Fitting a Nanobody to a Peptidase S26 Domain

A protein surface that mixes charged groups, nonpolar side chains and exposed backbone poses a chemical problem: a binder must cover the nonpolar parts while giving partners to the polar groups it takes away from water. Such a surface, formed by the strands and loops of a peptidase S26 domain-containing protein from flowering plants, was the target for a 121-residue nanobody. All structures and binding outcomes described here were computed, not measured.

Target sequence: MKQWRIIAKEAIARASIIGKFLCLLHVTDAYVLSSNHVVGPSMLPTLNITGDVVLVEHLSHRLGKLGSGDLVLVRSPLDPKKTLTKRIVAMEGDKVTFSLDPTRSHSSRSLVVPKGHVWIQGDNLYVSRDSRHFGPLPYGLIEGKVFMRVWPPSSFGFLGE

Starting nanobody: QVQLVESGGGLVQAGGSLRLSCAASGFTGSVWRMEWYRQAPGKEREGVALAYTDGHGTRYADSVKGRFTISRDNAKNTVYLQMNSLKPEDTAVYYCNVHIVSNSREFSPYWGQGTQVTVSA

The two are predicted to dock like this:
């Protein structure tokens, strides 16, 4: 009788700790820091084609502190079920010159990035589908800033190394 | 107006070294991103090395990590690719790609003409 009450009390205490931990993870994931699995050739050589696990922070985009050169996680404007990892090239008001064929400048086009938008591109200009294809990206589709790779262990570190 | 002049290619034996250069001229503003691409016969153009000038660092293709180093001389507006321990599979035309931001925040990429690198067994 007394032993099973002690066991039950410890089980409840352990469950409470687990519950608090899960709540902390949920809040951290939603508002501070999360992980994401990135697959595909569009960010070569920065990210591996076979997939990397990266850390994403959710403060910079909410505080309006994103700028040119930042690596970002975005919601795809073509398929809302998908996220993309791309790099901001230009901010609103900047002028961009681009071509669908990255090796040929004579077919270049220009535009000024509209208010409330950014211009994003993959680091692999040859294979990436990005703002060159779907136009400027609304700022509201940015979900976070990617800053670190944590998997695979052989590539662990801050992105840009 | 903007000109990229690539140099440093040639024929080298396996295990040798080459240093490619890409000199940029004819522009106002600054270089913010540099890349080297290569295209082997019968293959698609692939990224080799990438560098940013604004502190975002450097990246290399897995096939060249530890052997190739990208660098820049800001005074000469020149991008380098130091290629060590060359292998026959490194044989390709190497292209420089330089991204320039003008003083009026106009972002434009520019490509070099390509330089041949041949590595004999």
């Amino acid at each position: 009788m007394k032993q099973w009450r002690i066991i039950a009390k410890e089980a409840i205490a352990r469950a409470s700790i687990i519950g608090k931990f899960l709540c902390l993870l949920h809040v951290t994931d939603a508002y501070v820091l999360s992980s994401n699995h990135v697959v595909g050739p569009s960010m070569l050589p920065t990210l591996n084609i076979t997939g990397d696990v990266v850390l994403v922070e959710h403060l910079s985009h909410r505080l309006g502190k994103l700028g040119s050169g930042d690596l970002v996680l975005v919601r795809s404007p073509l398929d809302p079920k998908k996220t993309l990892t791309k790099r901001i090239v230009a901010m609103e008001g900047d002028k961009v010159t681009f071509s669908l064929d990255p090796t040929r400048s004579h077919s270049s086009r220009s535009l000024v990035v509209p208010k409330g938008h950014v211009w994003i591109q993959g680091d692999n200009l040859y294979v990436s589908r990005d703002s060159r294809h779907f136009g400027p990206l609304p700022y509201g589709l940015i979900e976070g800033k990617v800053f670190m790779r944590v998997w695979p262990p052989s590539s662990f570190g801050f992105l840009g190394e | 107006q903007v000109q990229l002049v690539e140099s440093g290619g040639g024929l080298v034996q396996a295990g040798g070294s080459l240093r490619l250069s890409c000199a940029a001229s004819g522009f106002t503003g600054s270089v913010w991103r540099m890349e080297w691409y290569r295209q082997a016969p019968g293959k698609e153009r692939e990224g080799v090395a990438l560098a940013y000038t604004d502190g975002h660092g450097t990246r290399y293709a897995d096939s060249v990590k530890g052997r190739f180093t990208i660098s820049r001389d800001n005074a000469k507006n020149t991008v380098y690719l130091q290629m060590n321990s060359l292998k026959p599979e490194d044989t390709a035309v190497y292209y420089c790609n330089v991204h320039i931001v003008s003083n009026s925040r106009e972002f434009s990429p520019y490509w070099g003409q390509g330089t041949q690198v041949t590595v004999s067994a």

Residues are numbered sequentially along each chain, not by an antibody convention. In the starting model, the binder's CDR3 lay along a target strand, with R105 and F107 making backbone hydrogen bonds to target K95 and T97. CDR1 and CDR2 met target P45, R87, V89 and D123, while framework residues reached target P102, L125 and Y126. Each variant was made from the best design so far, the incumbent, and compared with it.

The D54Y variant, altered in CDR2, was predicted to bind much less strongly than the starting design. The aspartate had only grazed target S68 and G69, and with tyrosine no reliable complex emerged. A bulky, rigid ring may have been hard to accommodate, although so little original contact leaves the cause uncertain.

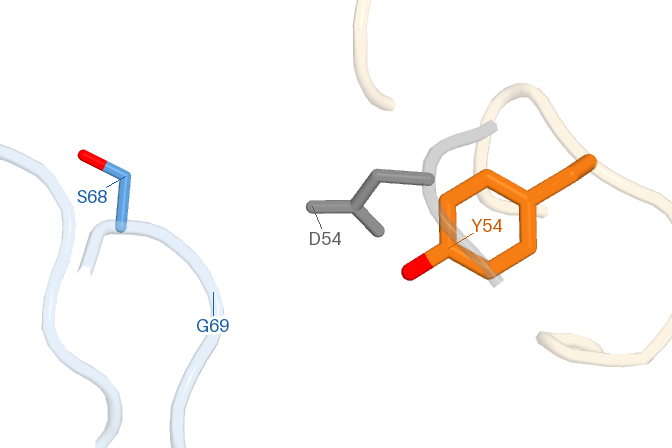
D54Y overlaid on the earlier pose near target S68 and G69, with the old side chain gray, the new one orange and target residues blue. Here and below, any dashes link polar atoms that lie close in one sampled model; the description keeps to bonds found in a majority of the models.

For the binder carrying E106Y in CDR3, predicted association was strongly disfavored. The glutamate had rested against target K95, whereas the tyrosine variant found no convincing placement. Losing a negative charge beside a lysine may have mattered, though no salt bridge had been modelled there.

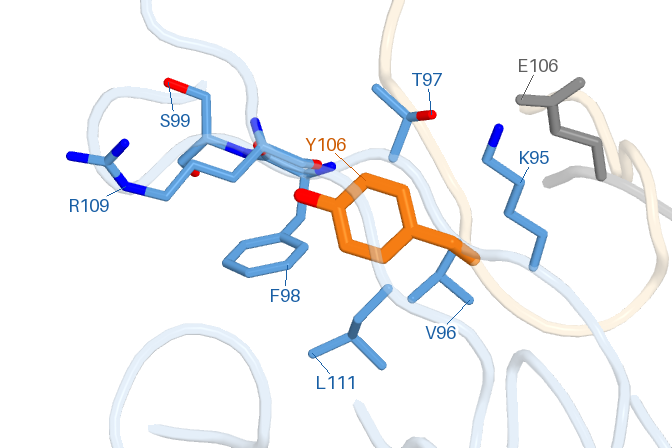
E106Y overlaid on the earlier pose beside the target segment from K95 to S99.

The variant combining Y52I and D54N in CDR2 was predicted to bind better and became the incumbent. Y52 had hydrogen-bonded to target R87 and D123; isoleucine instead packed against target P45 and D123. N54 formed a hydrogen bond to the backbone of target G69. The whole binder shifted, bringing its W32 against target R87 and its E35 into a hydrogen bond with target Y126. Binder R33 lost its salt bridge to target D123 but also escaped the like charge of target R87. Neither mutation could be credited alone.

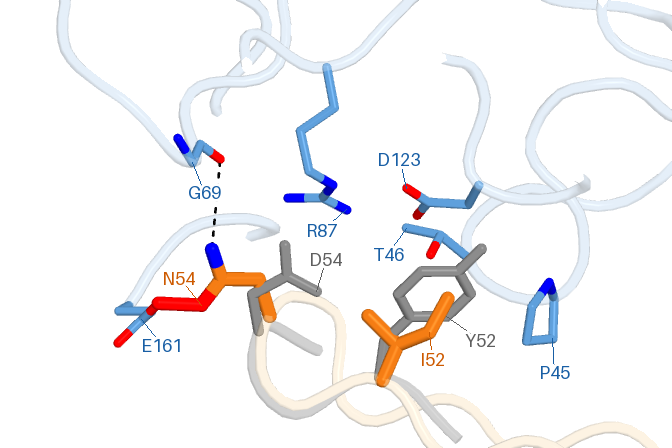
Y52I and D54N near target P45, G69, R87 and D123, with the old binder overlaid on the new pose.

With the framework mutation G47R, modelled binding was far weaker than the incumbent's. The glycine had lain at the edge of contact with target Y126, and the arginine variant had no dependable binding geometry. A long, charged side chain may not have fitted where there had been only a hydrogen atom.

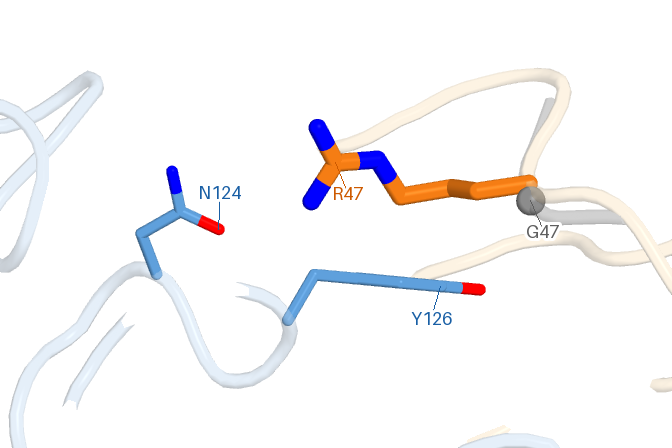
G47R near target N124 and Y126.

Predicted association was favored for F107Y in CDR3, which became the incumbent. Tyrosine preserved the phenylalanine's packing on target V89 and its backbone hydrogen bonds to target K95 and T97, while adding packing and a hydrogen bond with target Q121. Elsewhere, binder V101 gained contact with target S68, and binder E106 lost contact with target K95. The hydroxyl plausibly helped by reaching a polar partner without sacrificing the ring.

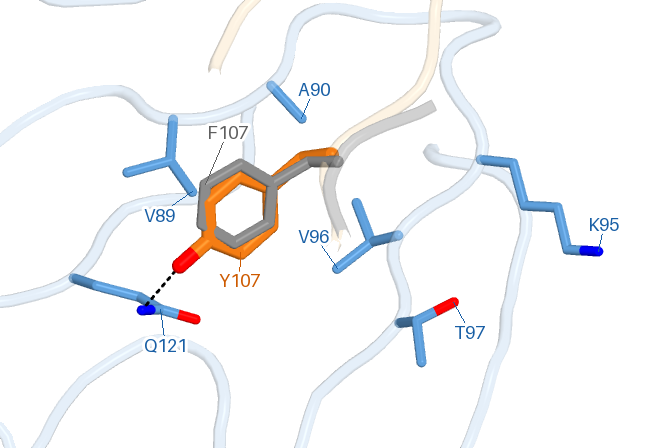
F107Y among target V89, K95, T97 and Q121.

The I52K variant was predicted to bind far worse. Isoleucine's packing on target P45 and D123 gave way to a complex too uncertain to interpret. Lysine might have paired with that aspartate, but it would also have put positive charge near target R87 and on the nonpolar proline ring.

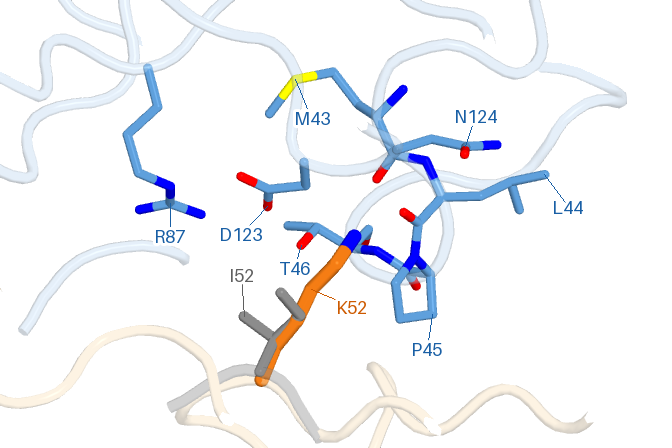
I52K overlaid on the earlier pose near target P45, R87 and D123.

I52T likewise gave much weaker predicted binding than the incumbent, and no reliable placement. Threonine shares isoleucine's branching but is smaller and carries a hydroxyl. The result suggested that the contact with target P45 and D123 needed more nonpolar surface than threonine supplied.

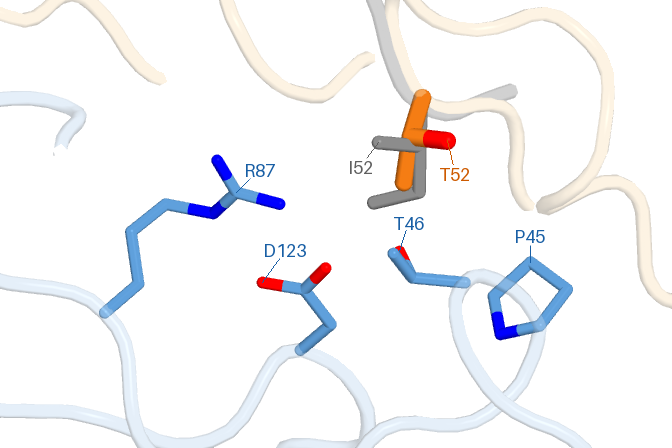
I52T overlaid on the earlier pose near target P45, T46 and D123.

For the binder carrying both I52T and the CDR3 mutation H99F, predicted association was strongly disfavored. H99 had scarcely reached target L125, and no credible complex showed whether phenylalanine came closer. Since I52T alone had a similar effect, the variant showed only that H99F did not rescue it.

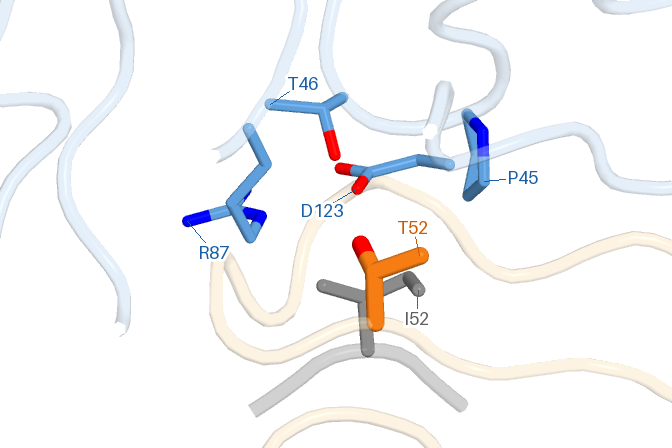
I52T from the double variant, overlaid on the earlier pose near target P45 and D123.

The Y107R variant was computed to bind far worse. Tyrosine had packed on target V89 and Q121, but arginine yielded no settled arrangement. A flexible, charged chain was presumably a poor substitute for a ring lying against valine, particularly with target K95 nearby.

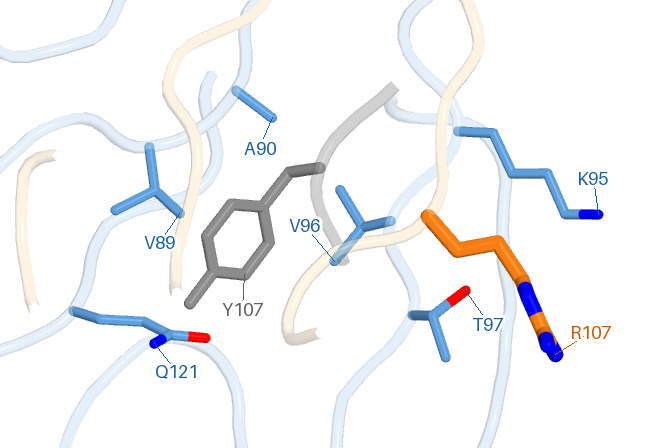
Y107R overlaid on the earlier pose among target V89, K95 and Q121.

Y107L also bound much less strongly than the incumbent in the prediction, with no trustworthy complex. Leucine is nonpolar but shorter than tyrosine and not flat. Because phenylalanine had supported binding in earlier models, the missing hydroxyl seemed an insufficient explanation; the shape of the ring probably mattered too.

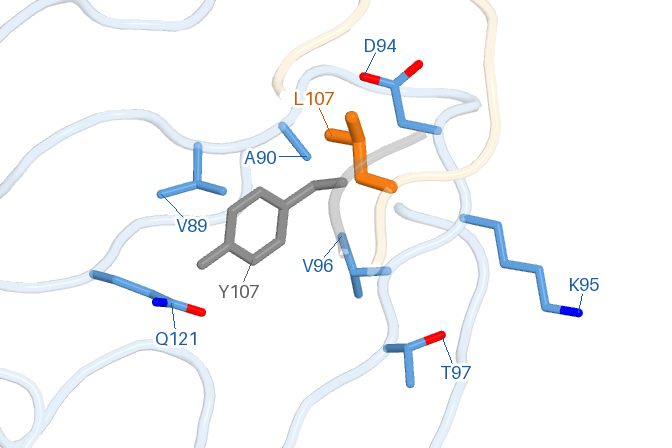
Y107L among target V89, V96 and Q121.

Modelled association was favored for V101Y in CDR3, making it the incumbent. Valine had packed on target S68 and V89. Tyrosine kept the first contact and traded the second for packing and a hydrogen bond with target D94, whose carboxylate is a good acceptor for a phenolic hydroxyl. Binder E106 also regained target K95, and binder Y107 reached target V96, so the benefit may have been spread along the loop.

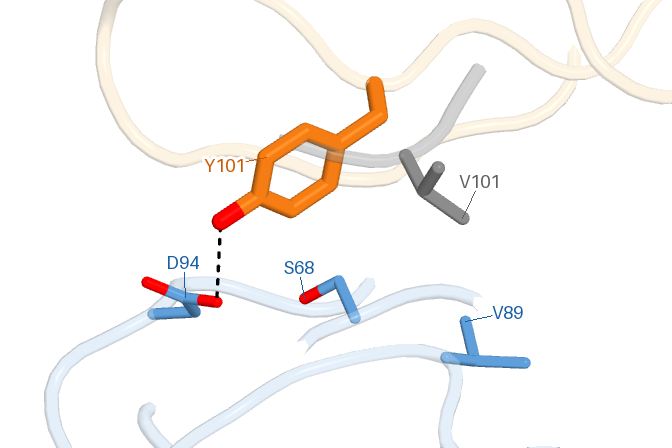
V101Y near target S68, V89 and D94.

The S108A variant, also in CDR3, was predicted to bind about as well and was not retained. In these models, serine and alanine both merely brushed target T97, suggesting that the hydroxyl contributed little. A new hydrogen bond from the backbone of binder N54 to target R87 brought no clear advantage.

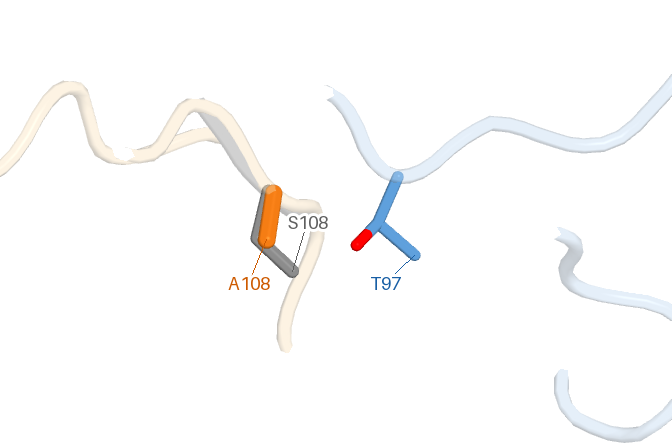
S108A beside target T97.

The variant combining N54D, Y101V and E106D was predicted to bind much less strongly than the incumbent. N54 had by then been only loosely near target G160 and E161. Aspartate packed on target G160 and formed a salt bridge with target R87, but also approached the negative charge of target D123. Binder V101 kept target S68 while losing the tyrosine's bond to target D94, and binder D106 still touched target K95. Charge repulsion may have contributed, but the three effects could not be separated.

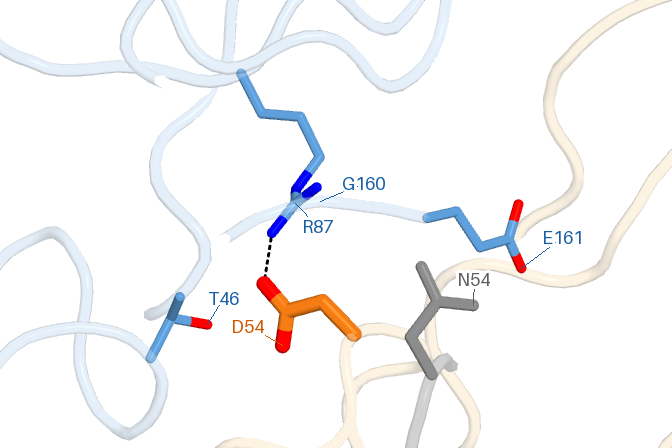
N54D from the triple variant, near target R87, G160 and E161.

For Y107M, predicted association was disfavored, though less severely than for arginine or leucine. Methionine kept the packing on target V89 and V96 and both backbone hydrogen bonds, and binder S108 gained a hydrogen bond to target T97. These contacts did not explain the decline. A flexible chain may simply have filled the space less well than a ring.

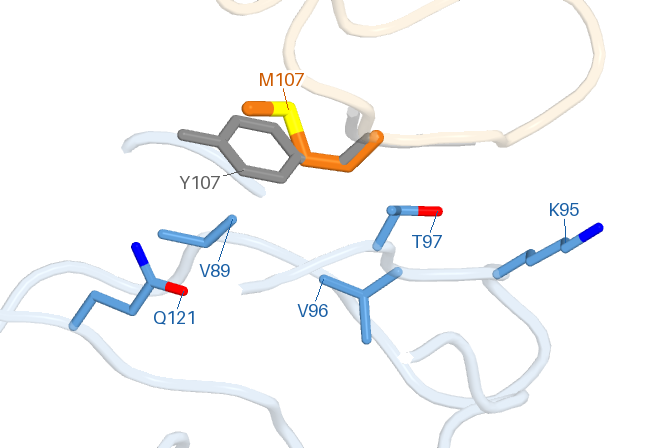
Y107M among target V89, K95, V96 and T97.

The variant combining I52M, N54M and Y101V was predicted to bind better and became the incumbent. M52 preserved the packing on target P45 and D123, while M54 lay against target G69 and R87, covering surface without adding charge. Binder V101 gave up target D94 and returned to target V89, keeping S68. Binder W32 gained packing on target Q121 and D123 and a hydrogen bond to the latter, whereas binder Y37 lost a hydrogen bond to the backbone of target P102. Since tyrosine at 101 had earlier been favored, the methionines plausibly offset its removal, although neither was tested alone.

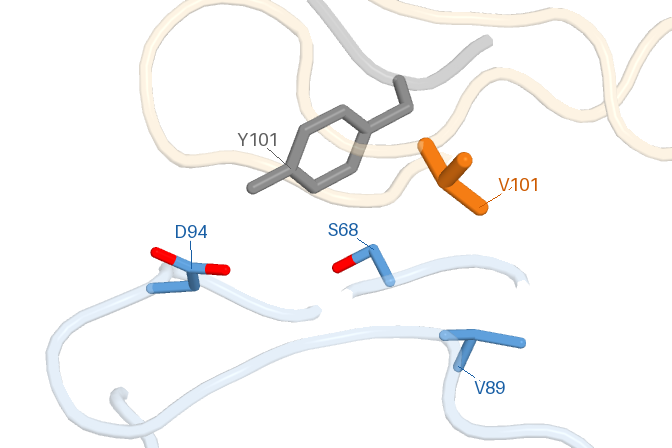
Y101V from the triple variant, near target S68, V89 and D94.

With L50W in CDR2, M52N and Y107N together, modelled binding was far weaker and no reliable complex formed. L50 and M52 had both packed on target P45, and Y107 on target V89, V96 and Q121. Tryptophan may have crowded the proline, while the small, polar asparagines removed packing surface, but no single cause could be assigned.

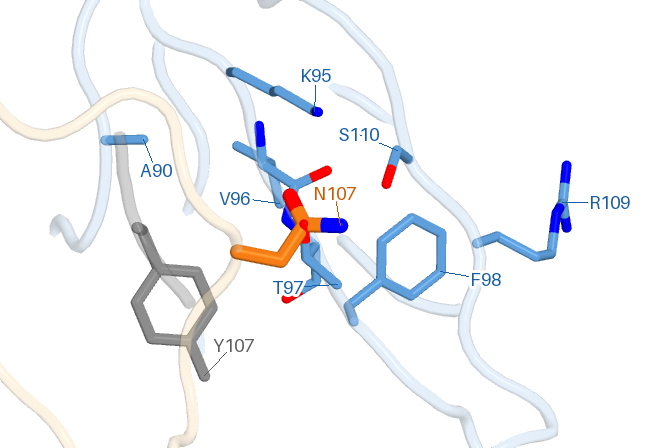
Y107N from the triple variant, overlaid on the earlier pose near target K95, V96 and T97.

The best design overall was therefore the incumbent carrying Y52M, D54M and F107Y relative to the start. It was predicted to bind far better than the starting nanobody, with a confidently modelled interface.

Final nanobody: QVQLVESGGGLVQAGGSLRLSCAASGFTGSVWRMEWYRQAPGKEREGVALAMTMGHGTRYADSVKGRFTISRDNAKNTVYLQMNSLKPEDTAVYYCNVHIVSNSREYSPYWGQGTQVTVSA

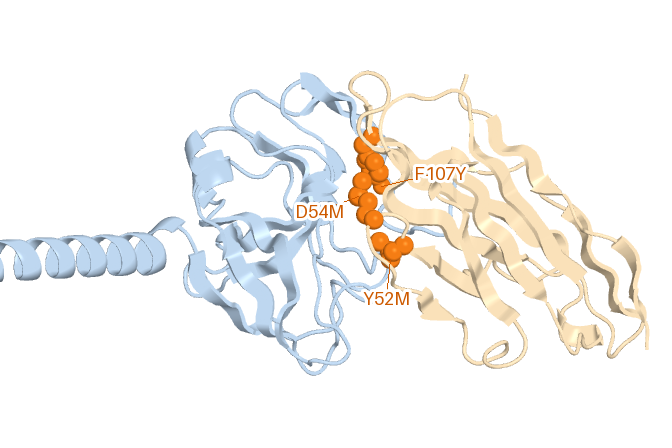
The whole final complex, with the target pale blue, the binder pale orange and side chains that differ from the start as orange spheres.

The predictions favored a binder that paired its CDR3 backbone with target K95 and T97 and placed an aromatic ring at position 107, preferably tyrosine, against target V89 and Q121. They favored a substantial nonpolar side chain at binder position 52, isoleucine or methionine, over target P45 and D123, and an uncharged, flexible one at 54, with both preferences resting partly on combined mutations. Binder position 101 accepted valine or tyrosine depending on context, and 108 tolerated alanine. Binder W32, R33 and Y37 held much of the remaining interface, around target D123, L125 and Y126, but were never varied. The changes to avoid, by these predictions, were lysine or a small polar residue at binder position 52, loss of the ring at 107, tyrosine at 54 or 106, and arginine in place of the glycine at 47.